# An antibody Fv against a pentatricopeptide repeat protein

A tyrosine in a short loop between two helices marks the centre of this site, where VH reaches it from several sides. The target is a pentatricopeptide repeat-containing protein from flowering plants (Mesangiospermae), possibly a single domain of it. All structures and binding outcomes here come from computation, not measurement.

Target: MERFIEKETGKEDFVYLLDTLCKYGYAKVATEIFNQRKFKFEPDTEMYTVLISGWCKMNRPEMAEKFFREMVDHGLEPNVVTHNVLLNGICRRSVLLHPGTRFEGIIQKAENLLDEMQKRGIEPDVTSYSIVLHVYSRAHKPDLS

Starting Fv: VH: QVQLVQSGAEVKKPGSSVKVSCKASGGSSSHLNPSWVRQAPGQGLEWMGWIISEFSLANYAQKFQGRVIITADESSNTAYMELNSLKSEDTAVYYCAKPGDYKDDDDGVPGAQAFEIWGQGTMVTVSS VL: DIVLTQTPLSLPVSLGDQASISCRSSQSDLDDDIALFLHWYLQKPGQSPKLLIYKVSKRASGVPDRFSGSGSGTDFTLKISRVEAEDLGVYFCSQEYEGEAITFGAGTKLELK

Folding the sequences together gives this model.
């Protein structure tokens, strides 16, 4: 059943709607609206980055990875922001919400993501390395909050 | 702090409709985004739906789909819940409730569905 | 849909007792033990519900530290270290699934023996 508004939206307003839903924690609703409207609004890197960020905030990085792969499959180019959003989501997820997180698995995923970023010709920036260094710091002091 | 004030109690006949209002006052100037929750006498809590007033975007619990309409008027900072085709089992206290502000979350995860602020409730009685 | 099963439905106590209330989530949409946000409310007779614990373990503003929440996956617990008279009432857990729907448990009545 349609749960969407009747008001017409332009592309910029649509991105704002998706972003606002994700900020409220409604990533699934944002995804459903995106899928219903994506052939009216041609998806771009910004829309996918919003959804990736939204699912990371829900502690569902596997959903964020799914959208990352979908954007690549559609011929869209992830940028440094897209990569950093996903990297941050992976690295922060279980430390915040799931006691007993195995840091070695998180570290391996972070390193794999940095390698993928470089293989795509995108140089990790200060933000990229700061995210990974934070994970290493937490692995040394896992009771830091 | 934001307060939610609801319209008064109502007595309705089966087959009719009821429209309950929920006015936000005080606190910040954030947009109105309440949920509606009802409680039959001696029973538990039952979520009916939510609205994001800025987009007029409502989401309804499946049980109420087709009978409930949730709307908002940003200019008056008031949300409304209308329940149609009333039956005796719709006799309940109807609450509006909203999460607290989203501005700061120490762990970076939204707490959007924790209802920190509740209206006082509106008793709706459906009887012949 | 997510179903929350609270146990016990009634919990008789003496003042000063420790109390423990369980909330168990159904598994229909929870893959790989990814936690959904779970919250606890207290409702006293004639009053609106009051938020006690949000996001499993965080105390809401003004909630005494004798209240604590814990759990992960599908199993969650609210504990009261020393029950006081103002703690009597009905406790509800609630859980949302990614902004789609919100579910409440049936409630646990904390009452004097």
């Amino acid at each position: 059943m349609e749960r969407f508004i009747e008001k017409e939206t332009g592309k910029e307003d649509f991105v704002y709607l998706l972003d606002t839903l994700c900020k409220y924690g409604y990533a699934k609703v944002a995804t459903e609206i995106f899928n219903q409207r994506k052939f009216k609004f041609e998806p771009d890197t910004e829309m996918y980055t919003v959804l990736i960020s939204g699912w990371c905030k829900m502690n569902r990085p596997e959903m964020a990875e799914k959208f990352f792969r979908e954007m690549v499959d559609h011929g869209l180019e992830p940028n440094v922001v897209t990569h950093n959003v996903l990297l941050n989501g992976i690295c922060r997820r279980s430390v915040l919400l799931h006691p007993g997180t195995r840091f070695e698995g998180i570290i391996q995923k972070a390193e794999n993501l940095l390698d993928e970023m470089q293989k795509r010709g995108i140089e990790p920036d200060v933000t990229s390395y700061s995210i990974v260094l934070h994970v290493y710091s937490r692995a040394h002091k896992p009771d830091l909050s | 702090q934001v307060q939610l004030v609801q319209s008064g109690a109502e007595v309705k006949k089966p087959g009719s409709s009821v429209k309950v209002s929920c006015k936000a006052s005080g606190g910040s100037s954030s947009h109105l985004n309440p949920s509606w929750v009802r409680q039959a006498p001696g029973q538990g809590l039952e979520w009916m739906g939510w609205i994001i007033s800025e987009f007029s975007l409502a989401n309804y619990a499946q049980k109420f789909q087709g009978r409930v309409i949730i709307t908002a008027d940003e200019s008056s900072n008031t949300a409304y819940m209308e329940l149609n085709s009333l039956k005796s089992e719709d006799t309940a206290v109807y609450y509006c409730a909203k999460p607290g502000d989203y501005k700061d979350d120490d762990d970076g995860v939204p707490g959007a569905q924790a209802f920190e602020i509740w209206g006082q409730g509106t008793m709706v009685t459906v009887s012949s | 849909d997510i179903v929350l099963t609270q146990t016990p439905l009634s919990l008789p106590v003496s003042l000063g007792d420790q109390a423990s209330i369980s909330c168990r989530s159904s598994q229909s949409d929870l893959d790989d033990d990814i936690a959904l946000f779970l919250h606890w409310y207290l409702q006293k007779p004639g009053q609106s519900p009051k938020l006690l614990i949000y996001k499993v373990s965080k105390r809401a503003s003004g909630v005494p530290d004798r209240f604590s929440g814990s759990g992960s996956g599908t199993d969650f617990t609210l504990k009261i270290s020393r029950v006081e008279a103002e703690d009597l009432g009905v406790y509800f857990c609630s859980q949302e699934y990614e902004g789609e729907a919100i579910t409440f448990g049936a409630g646990t009545k904390l009452e004097l023996k």

Numbering runs sequentially along each chain. Binder residues carry VH or VL, and unprefixed residues are the target's. Each mutant is built on, and compared with, the incumbent, the best design so far.

That central tyrosine, Y26, meets VH W50, VH I52 and VH Q113. VH F55 covers Y16, L17 and T20, while CDR-L3 faces K28, W55 and R60.

## CDR-L3 and the patch around W55

VL E98K reverses the charge of a residue that forms a salt bridge with R60, lies against K28 and W55, and hydrogen-bonds backbone to backbone with K28. The mutant scores below the starting design. Lysine retains only a contact with K28, and its positive charge probably sits poorly between two basic residues.

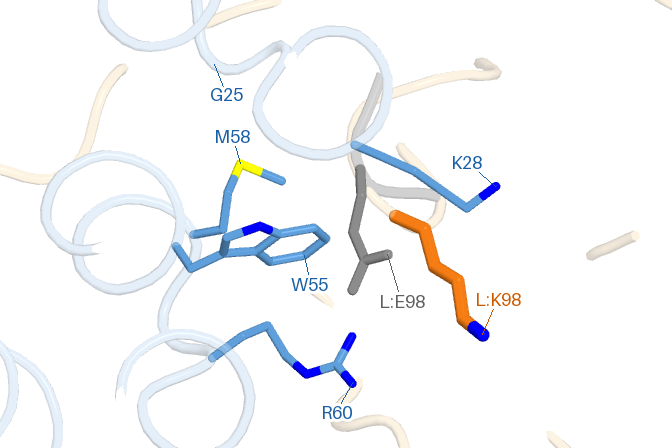
VL E98K near K28, W55 and R60, with the old side chain gray, the new one orange and target residues blue. In every panel, a dashed line is a polar contact in that particular model; some don't hold up in repeat predictions, and the text doesn't count them.

VL E98Y replaces the same glutamate, R60's salt-bridge partner, with an aromatic residue. The modelled interaction gets stronger, and this mutant becomes the incumbent. Tyrosine keeps the K28 backbone bond, rests against K28, W55, M58 and R60, and hydrogen-bonds to R60. Its ring likely covers the patch's nonpolar surface while still offering the arginine a polar partner.

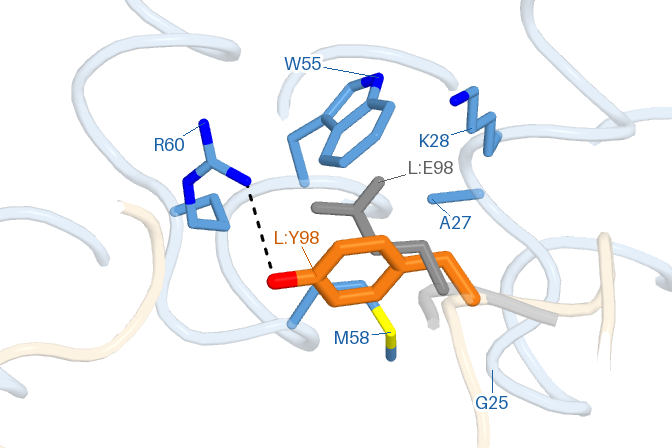
VL E98Y with A27, K28, W55, M58 and R60.

Next door, VL G99W enlarges a glycine that grazes G25, Y26 and V29. It underperforms badly in silico. No reliable binding mode emerges, so there are no contacts to interpret, though a rigid indole may simply not fit.

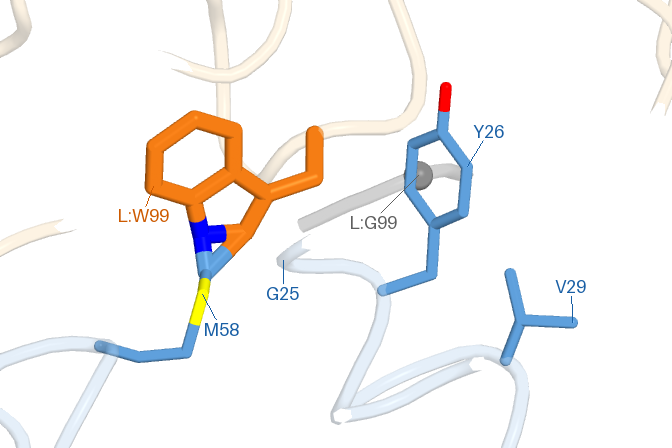
VL G99W beside G25, Y26, V29 and M58.

## CDR-H3 and the VL loops

VH K103D/VL I34P changes a lysine with no lasting target contact and an isoleucine that touches L96. The mutant scores level with the incumbent and is not kept. Neither new residue engages the target, suggesting that the L96 contact is dispensable.

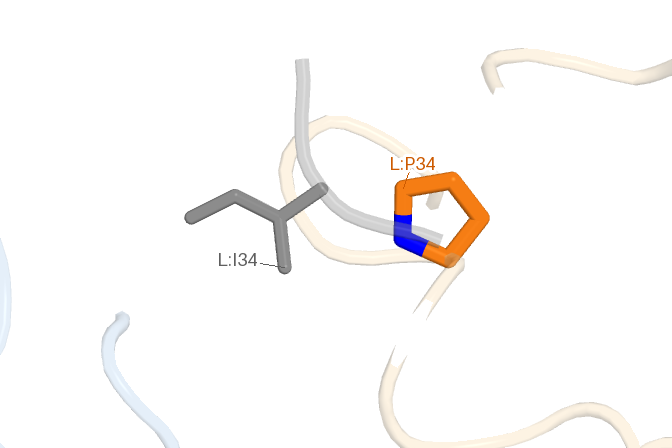
VL I34P, with the old binder overlaid on the new pose and no target residue near enough to draw.

VH Q113L removes an amide that lies against Y26 and hydrogen-bonds to it. Predicted affinity is essentially unchanged, so glutamine stays. Leucine touches both Y24 and Y26, perhaps making up in nonpolar contact for the missing bond.

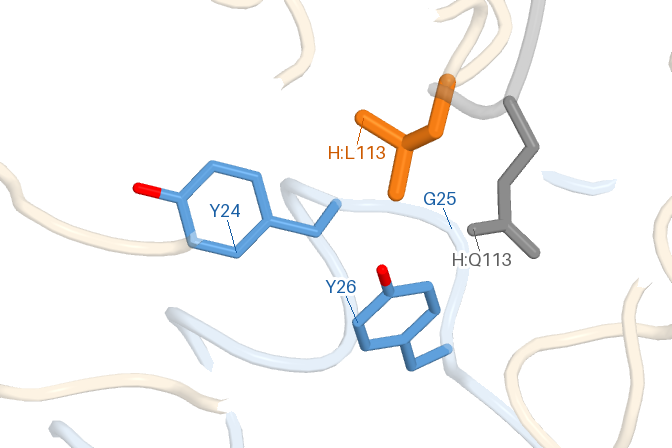
VH Q113L with Y24, G25 and Y26.

VL I34L/Y98E alters the L96 contact and returns the tyrosine spanning K28, W55, M58 and R60 to glutamate. The pair is expected to reduce affinity. Leucine finds no partner, and glutamate regains the R60 salt bridge but lacks the M58 contact and the K28 backbone bond. The earlier comparison at VL 98 makes the missing ring the likelier cause.

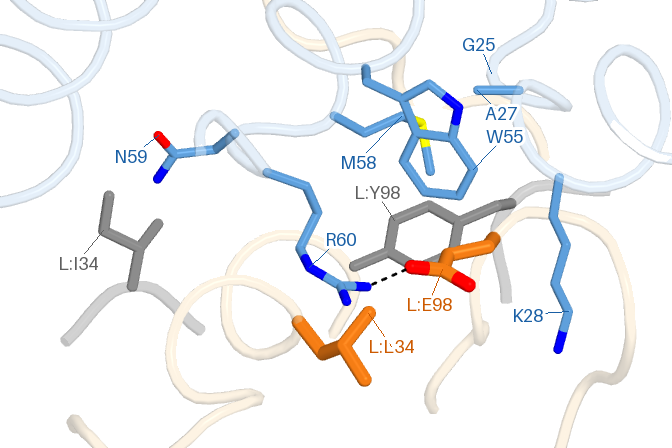
VL I34L/Y98E near K28, W55, M58, N59 and R60.

VH P110Q replaces a proline resting on M58. The modelled interaction holds steady, and proline is retained. Glutamine touches K57 instead, and VH N33 loses its hydrogen bond to Y24 at no evident net cost.

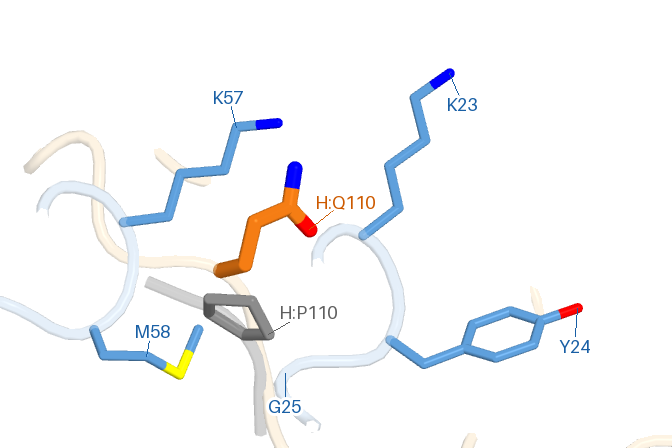
VH P110Q with K23, Y24, K57 and M58.

## Y24 and the target's N-terminus

VH N33L makes a nonpolar residue of that asparagine, which in the incumbent touches and hydrogen-bonds to Y24. It scores below the incumbent. Leucine makes no stable contact, VH I52 also leaves Y24, and VL Y98 loses its K28 backbone bond. A small polar side chain appears to suit this spot better.

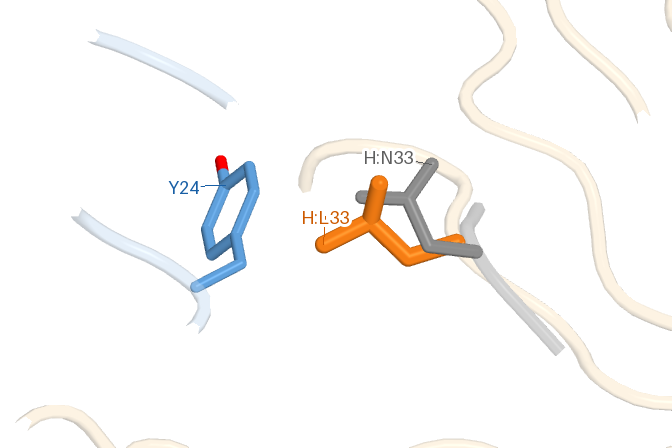
VH N33L beside Y24.

VH N33D/A112T changes the same Y24 partner along with an alanine that has no consistent target contact. This mutant outperforms the incumbent in silico, and both mutations are carried forward. Aspartate preserves the Y24 contact and hydrogen bond, while threonine stays off the target. Elsewhere, VH Q113 bonds to the Y24 backbone and VL Y98 adds a backbone bond with A27. A carboxylate may accept the tyrosine's hydrogen bond more strongly, but neither mutation is tested alone.

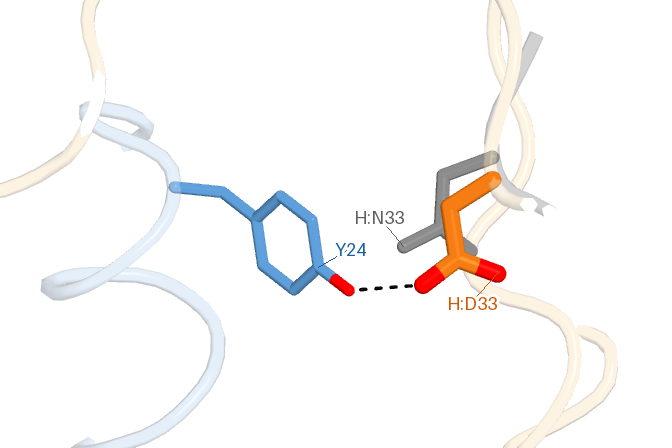
VH N33D beside Y24.

VH N59D adds a charge where asparagine only brushes M1. The modelled interaction gets much weaker. Aspartate contacts M1 and R3 and forms a salt bridge with R3, but the Fv shifts, and both VH D33 and VH I52 lose Y24. The new ion pair seems to come at the expense of the central fit.

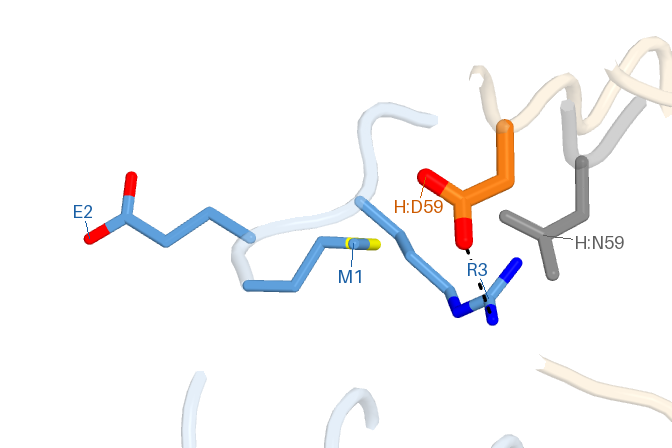
VH N59D with M1, E2 and R3.

## CDR-L2, CDR-L3 and the central loop

VL V56A trims a CDR-L2 residue that makes no regular contact with the target. It is expected to enhance affinity and joins the incumbent. Alanine is equally out of contact, although VL Y97 now reaches K28 and VH L57 leaves M1. The contacts do not clearly explain the gain.

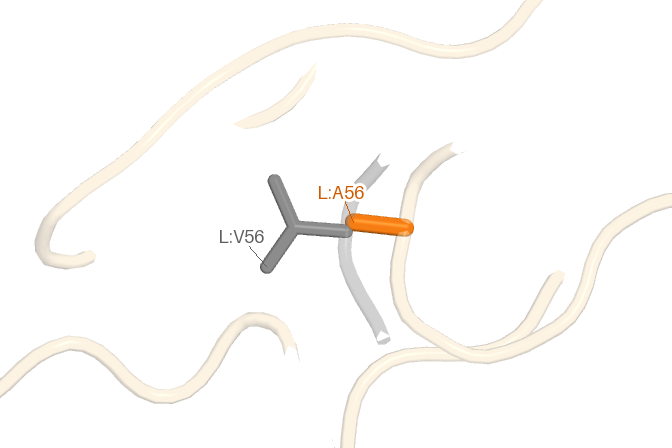
VL V56A, with no target residue close enough to show.

VH F55V/VL Y98I removes two rings, one over Y16, L17 and T20 and the other across K28, W55, M58 and R60. The mutant scores far below the incumbent. Valine keeps the phenylalanine's partners, but isoleucine touches only Y26 and M58, without tyrosine's hydrogen bonds. The Fv moves, and VH D33 loses Y24. The contacts point toward VL 98, though the valine may contribute.

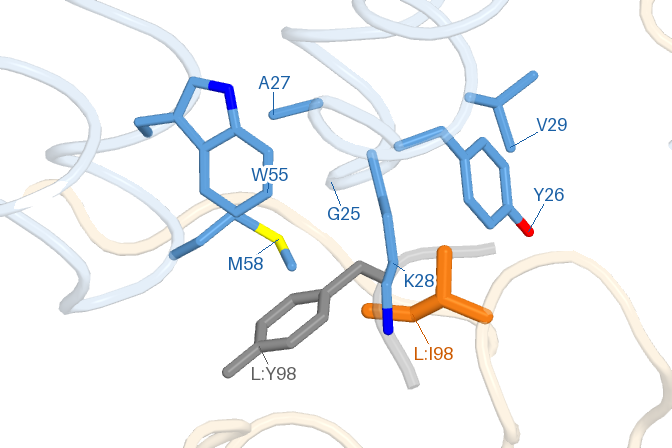
VL Y98I with Y26, A27, K28, W55 and M58.

VL Y98F/G99R deletes the hydroxyl from the tyrosine bonded to R60 and enlarges the glycine skirting G25, Y26 and V29. The pair underperforms in silico. Phenylalanine covers the same residues but lacks the hydrogen bonds to R60, A27 and K28. Arginine reaches Y26 and the Y24 backbone, while VH D33 and VH I52 lose Y24. The missing hydroxyl, crowding at VL 99 or both could be responsible.

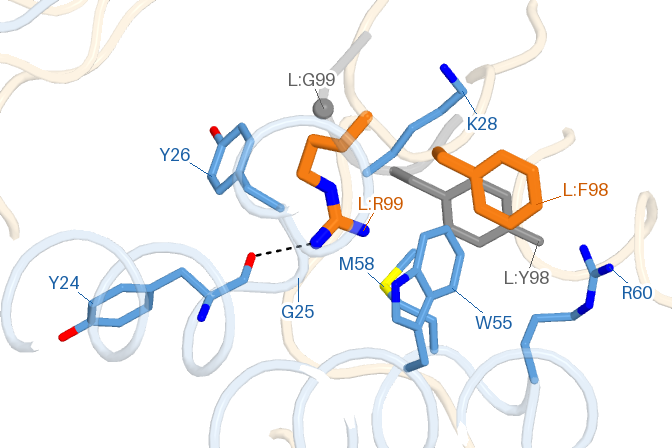
VL Y98F/G99R among Y24, Y26, K28, W55, M58 and R60.

VL Y98E, this time alone, replaces the tyrosine that covers the W55 patch and bonds to A27, K28 and R60. A large reduction in affinity is expected. Glutamate is left with only a salt bridge to K28. Complementary charge is apparently a poor substitute for the ring and its hydrogen bonds.

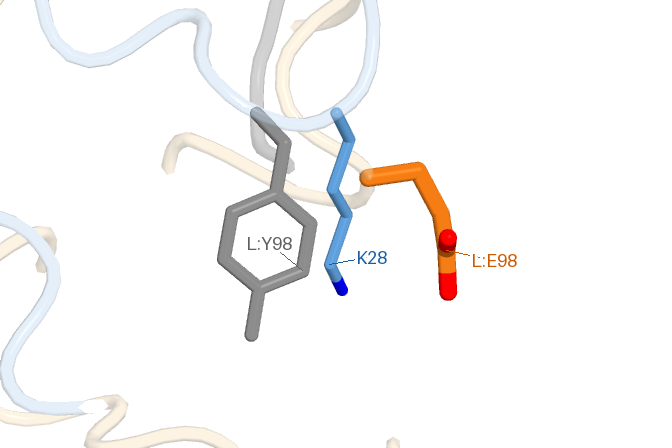
VL Y98E near K28, with the old binder overlaid on the new pose.

## CDR-H2 and CDR-L1

VH I52T/A58Q changes an isoleucine nestled against L21, Y24 and Y26 and an alanine that grazes E2 and R3. The modelled interaction weakens. Neither replacement holds a target contact, VH D33 loses Y24, and VH Q113 loses its bond to Y26. Threonine is plausibly too small and polar for this cluster, although its effect is not isolated.

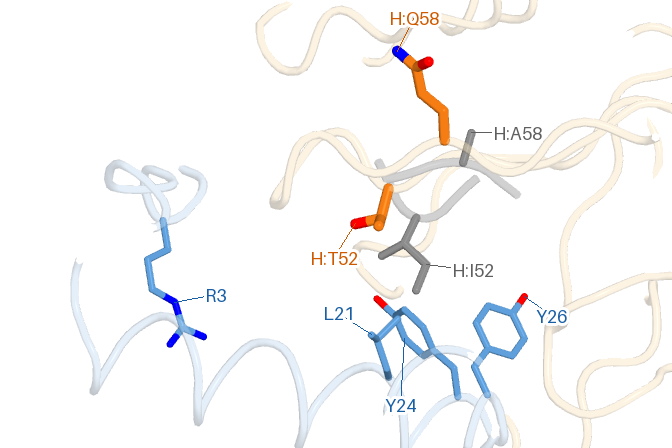
VH I52T/A58Q with R3, L21, Y24 and Y26.

VL D29G/F37I alters an aspartate in glancing contact with R60 and a phenylalanine against M58. It scores below the incumbent. Both positions disengage, and VH G111 loses its backbone bond with K23. Losing the ring beside the methionine may matter, as may the flexibility glycine adds to the loop.

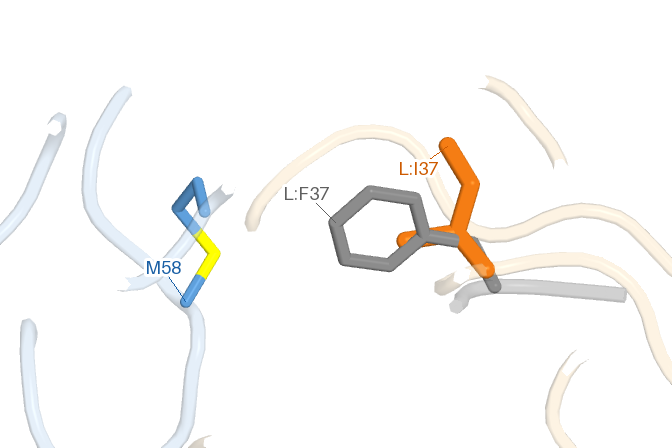
VL F37I beside M58.

## What the site asks of a binder

The best design carries VH N33D/A112T and VL V56A/E98Y. It scores far above the starting Fv, and its predicted interface is of moderate confidence.

Final Fv: VH: QVQLVQSGAEVKKPGSSVKVSCKASGGSSSHLDPSWVRQAPGQGLEWMGWIISEFSLANYAQKFQGRVIITADESSNTAYMELNSLKSEDTAVYYCAKPGDYKDDDDGVPGTQAFEIWGQGTMVTVSS VL: DIVLTQTPLSLPVSLGDQASISCRSSQSDLDDDIALFLHWYLQKPGQSPKLLIYKASKRASGVPDRFSGSGSGTDFTLKISRVEAEDLGVYFCSQEYYGEAITFGAGTKLELK

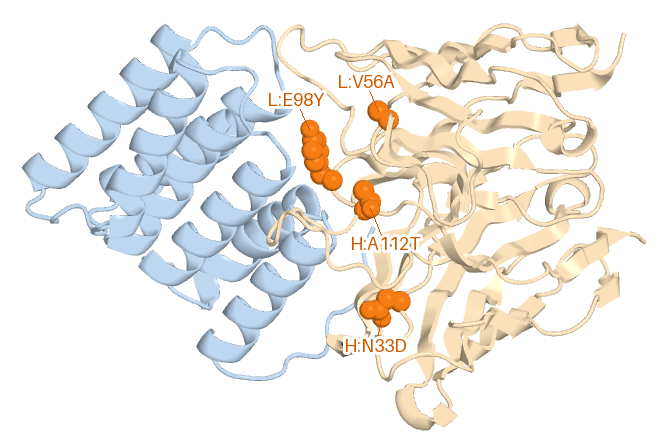
The final complex, with the target pale blue, the binder pale orange and side chains that differ from the start as orange spheres.

The predictions most clearly favor tyrosine at VL 98, where it covers K28, W55, M58 and R60 and hydrogen-bonds to R60 and the target backbone. Around Y24 and Y26, they favor a small hydrogen-bond acceptor at VH 33 and a hydrophobic side chain at VH 52, alongside the untested VH W50. VH F55 on the Y16 helix and VL F37 on M58 look worth keeping, though each is changed only within a pair. Alanine is favored over valine at VL 56 for unclear reasons, while VL 34, VH 110 and VH 113 tolerate some variation.

The predictions disfavor charged residues at VL 98, bulk at VL 99, leucine at VH 33 and aspartate at VH 59. A new salt bridge is not in itself a sign of progress, particularly if the Fv gives up its hold on Y24 to make it.